Minibinder substitutions against inosine 5'-monophosphate dehydrogenase

The target is inosine 5'-monophosphate dehydrogenase from Planctomycetaceae, possibly a single domain of it.

Target sequence: MTHNSLTARDIMTRKVISLTPDQDLFEVMSLLVKNKISGAPVVDRNGRYLGVFSEKSSISLLMDAAERGTPTNRIEAFVDTDAETVSPGTGLLTIAQMFMSAQYRRLPVLEKGRVIGLISRRDVLKAAHRFMDPVEPSDSGILYLSSTRDRSQAPVA

Starting binder sequence: MLSKEEILEKFQRKLRETLLEYLEAKSKAAEIDDEEEAEELKREVFEELIEKFKKLYEEYERSQ

Here is the predicted structure of the unmutated complex.
């Protein structure tokens, strides 16, 4: 069986900014802006995944406050507990189809109820590039003259 | 002397105004052709929303 199938674990970004449900909305909104991200996973005190909070969640919180009127600066009530996630073994094609079928910004990768990574569209695109063209790019400025026609611009040790 | 309901209504009215301003500014930012410039302006618009809401919330809290 071919082993050129990539999974969520293979393509995910491992350094994950996480939130807690009792955090101050202003702290969270500022963190999203500072880190140039549109959302982040929310975890409880034991590190277990609860859902996602995002700029969209922030707007929904503000709209609810404006209309229904118990003002809060806590993100807890507006955590999206139904946001899609993937397992570490989820294949690249499935993940790509998820991004094509909905407007996900990022997909949390969960293992045993804990976030081990996030996948963005860019992660999928990078992985698709490796899958369809396994040639490793070079930016060294050295001209790579292959002495063979096979699959590489540069010899690989 | 404002009641709790009147204080809340005042907060909600100002927040609705702030949200409308945000939505209009975000829509205008989305019309910018340069994707990098558009994204930077959208971030600035979102930061302004954060600051305005913070002020409104603090005023509301002081009134409690």
């Amino acid at each position: 069986m071919t082993h050129n199938s990539l999974t969520a674990r293979d393509i995910m970004t491992r350094k994950v900014i996480s939130l807690t449900p009792d955090q101050d909305l202003f702290e969270v909104m500022s963190l999203l802006v500072k880190n140039k991200i549109s959302g982040a996973p929310v975890v409880d005190r034991n590190g277990r995944y609860l859902g996602v909070f995002s700029e969209k969640s922030s707007i929904s919180l503000l709209m609810d406050a404006a209309e229904r009127g118990t003002p809060t600066n806590r993100i807890e009530a507006f955590v999206d507990t139904d946001a899609e996630t993937v397992s570490p073994g989820t294949g690249l094609l499935t993940i790509a189809q998820m991004f094509m079928s909905a407007q996900y910004r990022r997909l949390p990768v969960l293992e045993k109820g804990r976030v081990i990574g996030l996948i963005s569209r860019r992660d999928v695109l990078k992985a698709a590039h490796r899958f369809m063209d396994p040639v490793e790019p070079s930016d060294s400025g050295i001209l790579y003259l292959s002495s063979t026609r096979d699959r590489s611009q540069a010899p690989v040790a | 002397m404002l009641s709790k309901e009147e204080i809340l209504e005042k907060f909600q009215r100002k927040l609705r105004e702030t949200l409308l301003e945000y939505l209009e500014a975000k829509s205008k930012a989305a019309e910018i052709d340069d994707e990098e410039e558009a994204e930077e302006l959208k971030r600035e618009v979102f930061e302004e929303l954060i600051e305005k809401f913070k002020k409104l919330y603090e005023e509301y809290e002081r009134s409690q």

Every structure and binding effect described here is a computed prediction, not a measurement.

1. We begin with Leu19Trp and Glu47Met in the binder, which leave predicted binding about the same. On the first helix, Leu19 rests against target Leu62 and Met63, while tryptophan keeps Met63 and trades Leu62 for Ile59. On the second, methionine retains the glutamate's contact with target Val33 and adds Ser30. The contacts look more rearranged than improved, and the starting binder remains the parent sequence, the best so far.

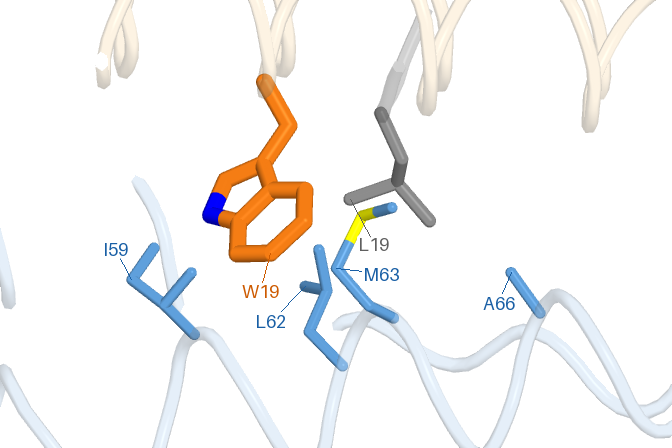
Leu19Trp beside target Ile59, Leu62, Met63 and Ala66, with the old side chain gray, the new one orange and target residues blue. In every panel, a dashed line is a polar contact in that particular model; some don't hold up in repeat predictions, and the text doesn't count them.

2. For Glu47Val with Tyr60Met, the predicted effect is essentially neutral. Valine meets target Val33 as glutamate did, and methionine takes over the tyrosine's place against target Pro71. These contacts apparently need neither a charge nor an aromatic ring. We keep the parent sequence.

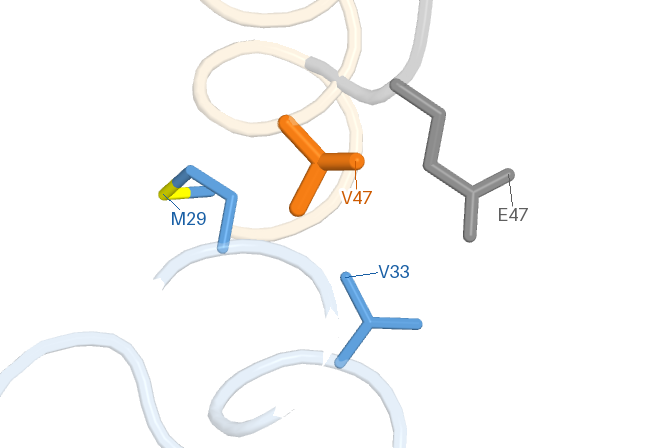
Glu47Val with target Met29 and Val33.

3. Leu15Phe together with Phe53Ser is predicted to weaken binding. At binder position 15, the ring keeps target Ala66 but exchanges Ala65 for Leu62. Binder Phe53 lies against target Leu25, Phe26 and Leu62, and serine no longer reaches Leu25. A small polar residue probably covers this hydrophobic patch poorly, though either substitution could contribute. Both are dropped.

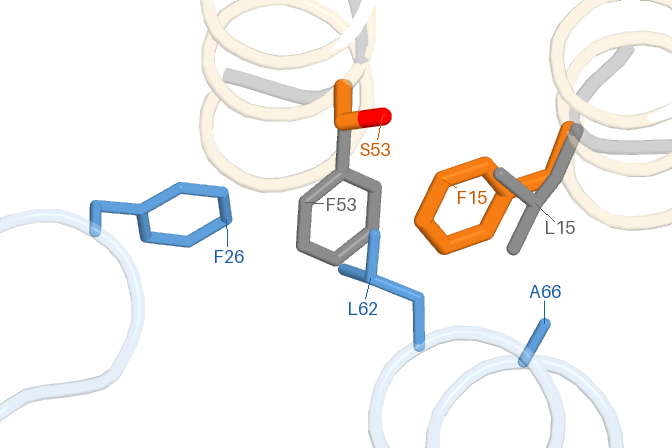
Leu15Phe and Phe53Ser near target Phe26, Leu62 and Ala66, with the old binder laid onto the new pose.

4. With Gln12Met and Tyr57Met, the predicted effect is strongly negative, and no reliable binding arrangement emerges. In the parent sequence, Gln12 hydrogen-bonds to the backbone of target Ala65, while Tyr57 spreads across target Phe26, Pro71, Thr72 and Asn73. Methionine offers neither the amide nor the broad ring, so either loss might matter. The parent sequence stands.

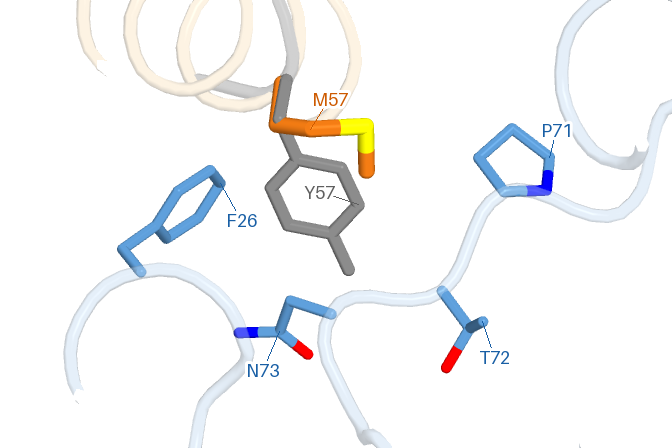
Tyr57Met near target Phe26, Pro71, Thr72 and Asn73, with the variant laid onto the earlier design's pose.

5. Next come Leu8His and Ile50Val, predicted to weaken binding. Binder Leu8 touches Gly69 and Pro71 in a target loop; histidine gains a hydrogen bond to the Gly69 backbone but lets go of Pro71. Valine still meets target Met29, with less hydrocarbon than isoleucine. The new bond may not repay the reduced nonpolar contact, and we keep neither substitution.

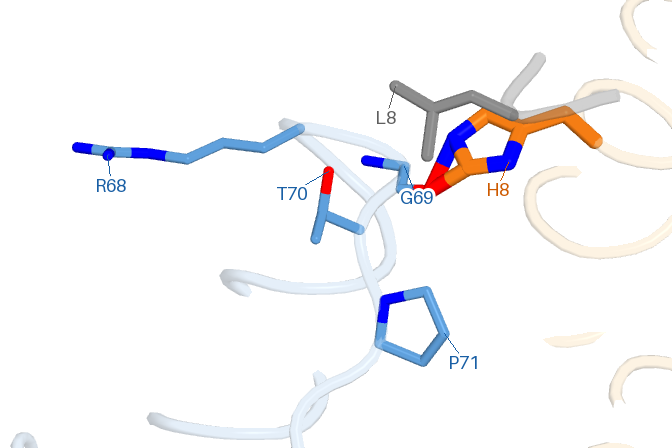
Leu8His beside target Arg68, Gly69, Thr70 and Pro71.

6. Arg16Tyr and Leu49Glu are predicted to weaken binding severely, leaving the binder's placement uncertain. The parent's Arg16 hydrogen-bonds to the backbone of target Ala66, and its Leu49 contacts target Leu62. Losing the arginine's bond could hurt, as could putting a carboxylate beside a hydrophobic side chain. This design is discarded.

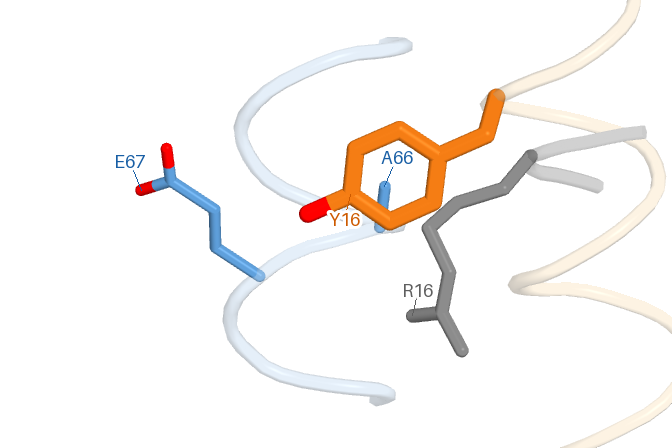
Arg16Tyr near target Ala66 and Glu67.

7. Pairing Tyr22Asn with Phe46Trp makes little predicted difference. Asparagine gives up the tyrosine's contact with target Ile59. As the binder shifts, tryptophan keeps target Met29 and Glu55, swaps Val33 for Ile59, and hydrogen-bonds to Glu55, which phenylalanine's ring cannot do. A gain and a loss may be cancelling. The parent sequence is unchanged.

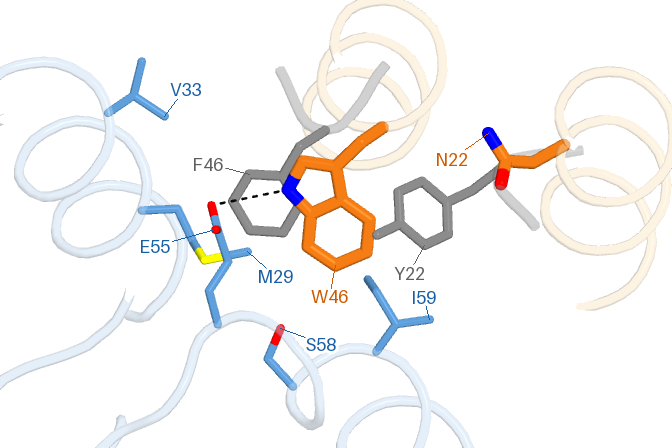
Phe46Trp and Tyr22Asn with target Met29, Val33, Glu55, Ser58 and Ile59.

8. The predicted effect of Phe11Leu with Glu47Pro is sharply negative, with no dependable model of the complex. In the parent sequence, Phe11 rests on target Pro71 and Glu47 on target Val33. Since methionine and valine are tolerated at 47, proline's tendency to disrupt a helix is a plausible cause, though losing the ring at 11 may also count. We carry neither forward.

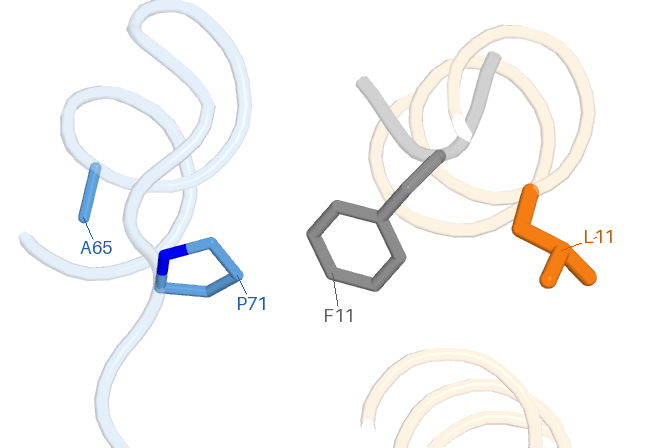
Phe11Leu near target Ala65 and Pro71.

9. Phe46His and Lys54Phe are predicted to weaken binding greatly. The binder shifts, and histidine hydrogen-bonds to target Glu55 but loses the phenylalanine's contacts with Met29 and Val33. Binder position 54 touches target Phe26 before and after. Comparison with tryptophan suggests that position 46 needs a large nonpolar surface more than a hydrogen bond, although the substitution at 54 clouds that inference. The parent sequence stays.

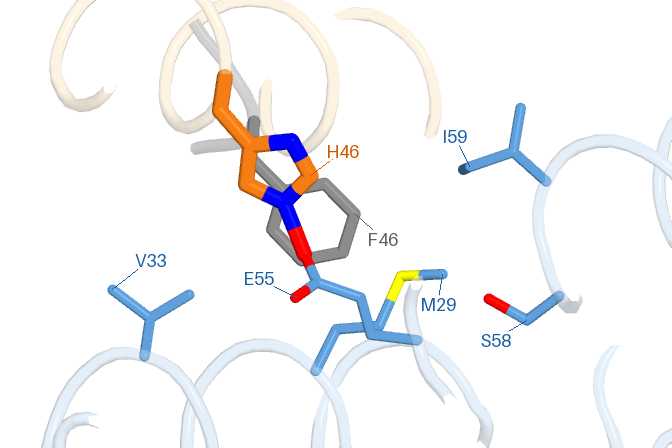
Phe46His among target Met29, Val33, Glu55, Ser58 and Ile59.

10. For Leu15Asp with Lys54Val, the predicted effect is heavily negative, and the binder finds no convincing position. The parent's Leu15 covers target Ala65 and Ala66, whose methyl groups offer nothing to offset a buried charge. Valine is also shorter and less suited to a helix than the lysine that reaches target Phe26. Either could explain the result, and both are dropped.

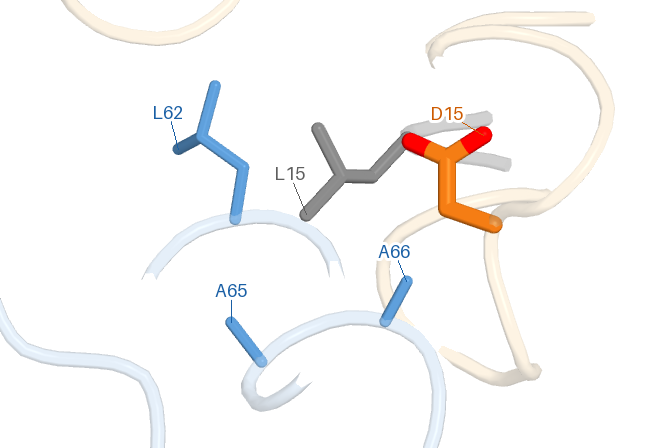
Leu15Asp near target Leu62, Ala65 and Ala66, with the variant laid onto the earlier design's pose.

11. Combining Leu8Tyr and Ile50Leu is predicted to weaken binding drastically, with no trustworthy complex to inspect. Tyrosine may fit poorly where leucine meets target Gly69 and Pro71, and moving the branch point at binder position 50 may disturb the fit against target Met29. The original contacts do not explain so large an effect. We retain the parent sequence.

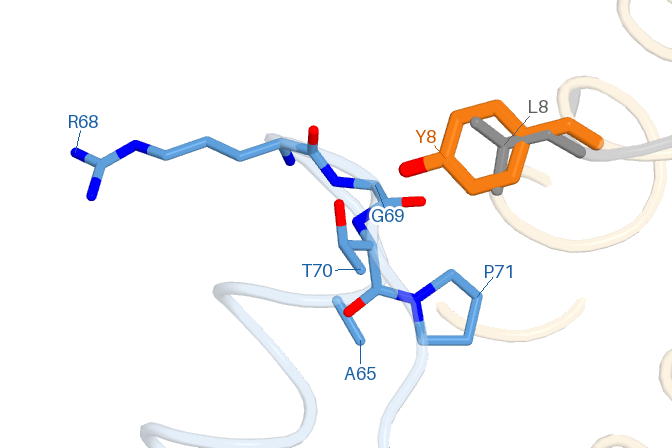
Leu8Tyr near target Ala65, Arg68, Gly69, Thr70 and Pro71, with the variant laid onto the earlier design's pose.

12. Gln12Asn with Arg43Lys has a large negative predicted effect. Asparagine still touches target Ala66, but loses the glutamine's contact with Gly69 and its hydrogen bond to the Ala65 backbone. Lysine does not maintain the arginine's contact with target Lys36. Both substitutions preserve chemical character while shortening the side chain, suggesting that reach matters. Neither is kept.

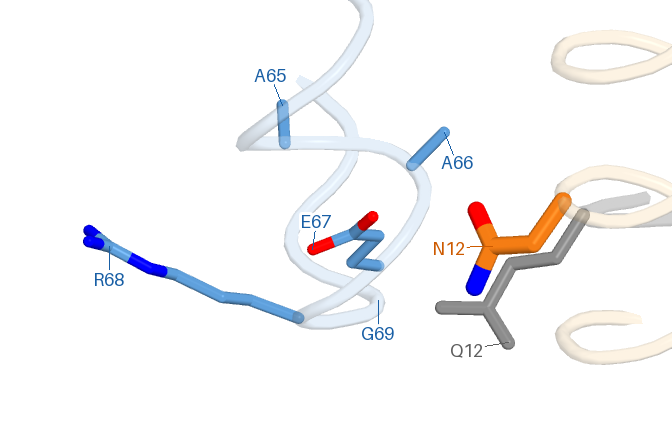
Gln12Asn beside target Ala65, Ala66, Glu67, Arg68 and Gly69.

13. Phe11Ala, alongside Arg43Lys, is predicted to weaken binding substantially, and the arrangement of the complex becomes uncertain. Alanine removes the ring that meets target Pro71, while lysine replaces the arginine beside target Lys36. Both positions also change in earlier unfavorable designs, always with a partner, so we cannot separate their effects. The parent sequence holds.

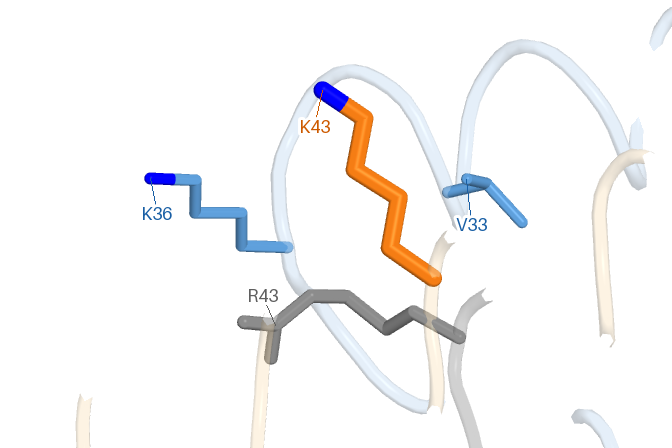
Arg43Lys near target Val33 and Lys36.

14. Phe46Trp with Glu58Phe is predicted to strengthen binding. The binder shifts, and tryptophan contacts target Glu55 and Ile59, where phenylalanine met Met29, Val33 and Glu55. Binder Gln12 now hydrogen-bonds to the backbone of target Ala66 and Glu67. Binder position 58 has no persistent target contact before or after. Tryptophan may help more here than in design 7 because binder Tyr22 is retained, but an indirect contribution from Phe58 is also possible. This becomes the parent sequence.

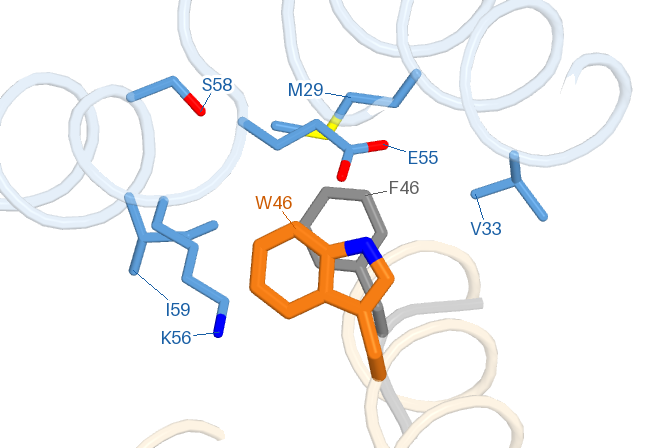
Phe46Trp with target Met29, Val33, Glu55, Lys56, Ser58 and Ile59.

15. With Glu36Asp and Phe53Tyr, the predicted effect is positive. Binder position 36 makes no lasting target contact with either acid. In the current parent, Phe53 touches target Phe26, Ile59, Leu62 and Met63. After another shift, tyrosine lies against Leu25, Phe26 and Leu62 and hydrogen-bonds to the backbone of target Thr72. Binder Leu15 also settles onto target Ala65 and Ala66. A ring with a polar tip plausibly suits this boundary between hydrophobic patch and loop, though its effect is not isolated. Both substitutions join the parent sequence.

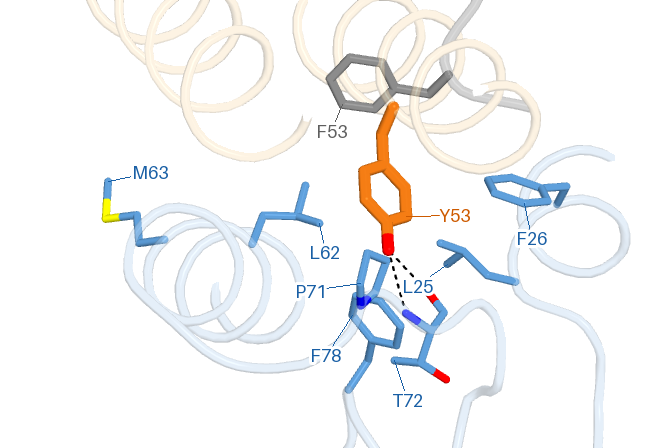
Phe53Tyr with target Leu25, Phe26, Leu62, Met63, Pro71, Thr72 and Phe78.

16. Leu19Tyr and Glu47Ser are predicted to weaken binding markedly. Like tryptophan earlier, tyrosine keeps target Met63 and trades Leu62 for Ile59, while serine only grazes target Val33, which glutamate contacts. The binder shifts, its Leu15 leaves target Ala65 and Ala66, and its Arg16 loses the bond to Ala66. Since tryptophan is tolerated in design 1, bulk alone seems an insufficient explanation; the shortened side chain at 47 may contribute. We discard the pair.

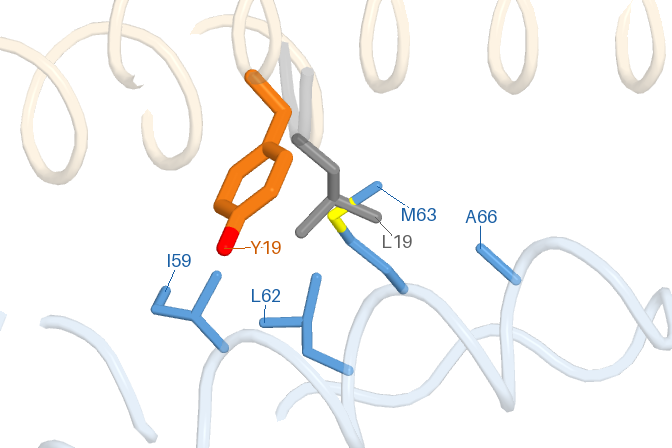
Leu19Tyr beside target Ile59, Leu62, Met63 and Ala66.

17. For Tyr53Met with Lys54Arg, the predicted effect is strongly negative. Methionine keeps target Phe26 and Leu62 but loses Leu25 and the hydrogen bond to Thr72. Arginine touches Phe26 as lysine did. The binder moves, and its Arg16 exchanges the bond to target Ala66 for a salt bridge with Glu67. Serine at 53 also loses Leu25, so an aromatic ring seems to span this patch best. The parent sequence is retained.

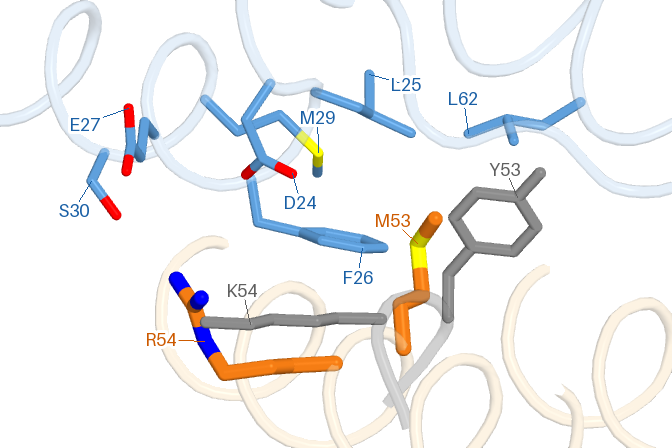
Tyr53Met and Lys54Arg with target Asp24, Leu25, Phe26, Glu27, Met29, Ser30 and Leu62.

18. Arg43Tyr together with Leu49Val is predicted to strengthen binding. In this parent, Arg43 has no stable target contact, whereas tyrosine lies against target Lys36 and Ile37 and hydrogen-bonds to the Lys36 backbone. Valine only brushes target Ile59 and Leu62, loosening the leucine's contact with Leu62, which binder Leu15 now reaches. Binder Gln12 also bonds to the backbone of target Ala65. An uncharged ring probably suits this lysine-bearing loop better than a positive side chain, although valine may share the credit. We adopt both into the parent sequence.

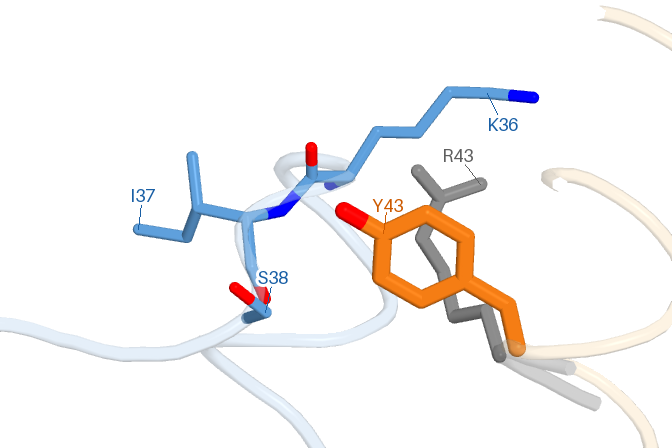
Arg43Tyr with target Lys36, Ile37 and Ser38.

19. Gln12Lys with Ile50Met has a negative predicted effect. Lysine still touches target Ala66 but loses the glutamine's hydrogen bond to the Ala65 backbone. Ile50 sits among target Leu25, Phe26, Met29 and Leu62; methionine keeps Leu25 and Met29 and gains Ser58, but leaves Phe26 and Leu62. Either the missing bond or the altered hydrophobic fit could be responsible. The parent sequence stands.

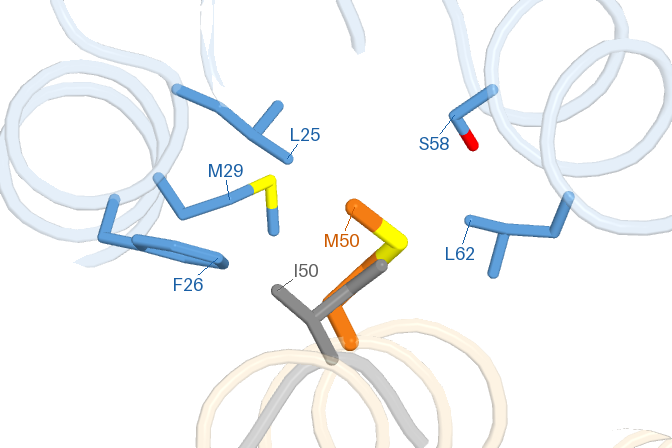
Ile50Met among target Leu25, Phe26, Met29, Ser58 and Leu62.

The best overall is design 18, carrying Glu36Asp, Arg43Tyr, Phe46Trp, Leu49Val, Phe53Tyr and Glu58Phe. It is predicted to bind far more strongly than the starting binder, with a confidently modelled interface.

Final binder sequence: MLSKEEILEKFQRKLRETLLEYLEAKSKAAEIDDEDEAEELKYEVWEEVIEKYKKLYFEYERSQ

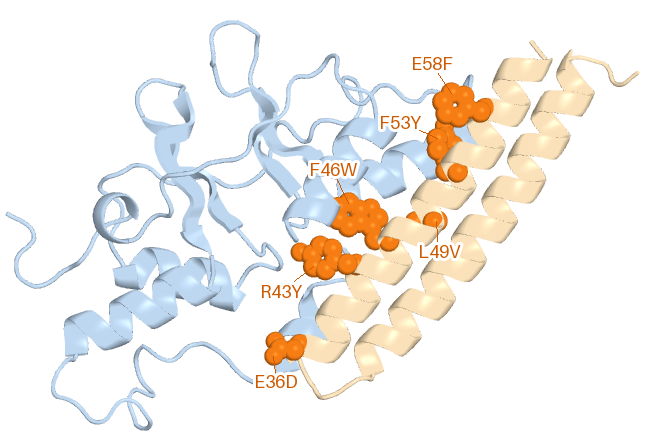
The whole final complex, with the target pale blue, the binder pale orange and side chains that differ from the start as orange spheres.

So what does this target want? The predictions favor a hydrophobic center with hydrogen bonds to the surrounding backbone, though paired substitutions make each preference an inference. On the binder's second helix, they favor isoleucine at 50 and tyrosine at 53 over target Leu25, Phe26 and Leu62, with the tyrosine bonding to Thr72. Tryptophan at 46 ends up against target Met29, Leu32, Ser38 and Glu55, hydrogen-bonded to Ser58. Tyrosines at 43 and 57 cover the target loops around Lys36 and Pro71, respectively, while binder Lys54 and Phe58 flank target Phe26.

On the first helix, the predictions favor keeping Leu8 and Phe11 against target Pro71, and Leu15 and Leu19 along the target helix from Leu62 to Ala66. Binder Gln12 and Arg16 supply the reach and hydrogen-bond donors for the target backbone at Ala65 and Ala66. Binder Tyr22 and Lys26 engage target Glu55, and binder Glu39 pairs with target Arg151. Binder Lys42 sits near the like charges of target Arg105 and Arg151, a possible liability that remains untested.

Binder positions 47 and 60 appear to accept some nonpolar alternatives. The predictions argue against proline within the helix, acids at 15 or 49, smaller side chains at 11, 12 or 46, nonaromatic residues at 53 or 57, and gaining a hydrogen bond at the cost of hydrophobic contact.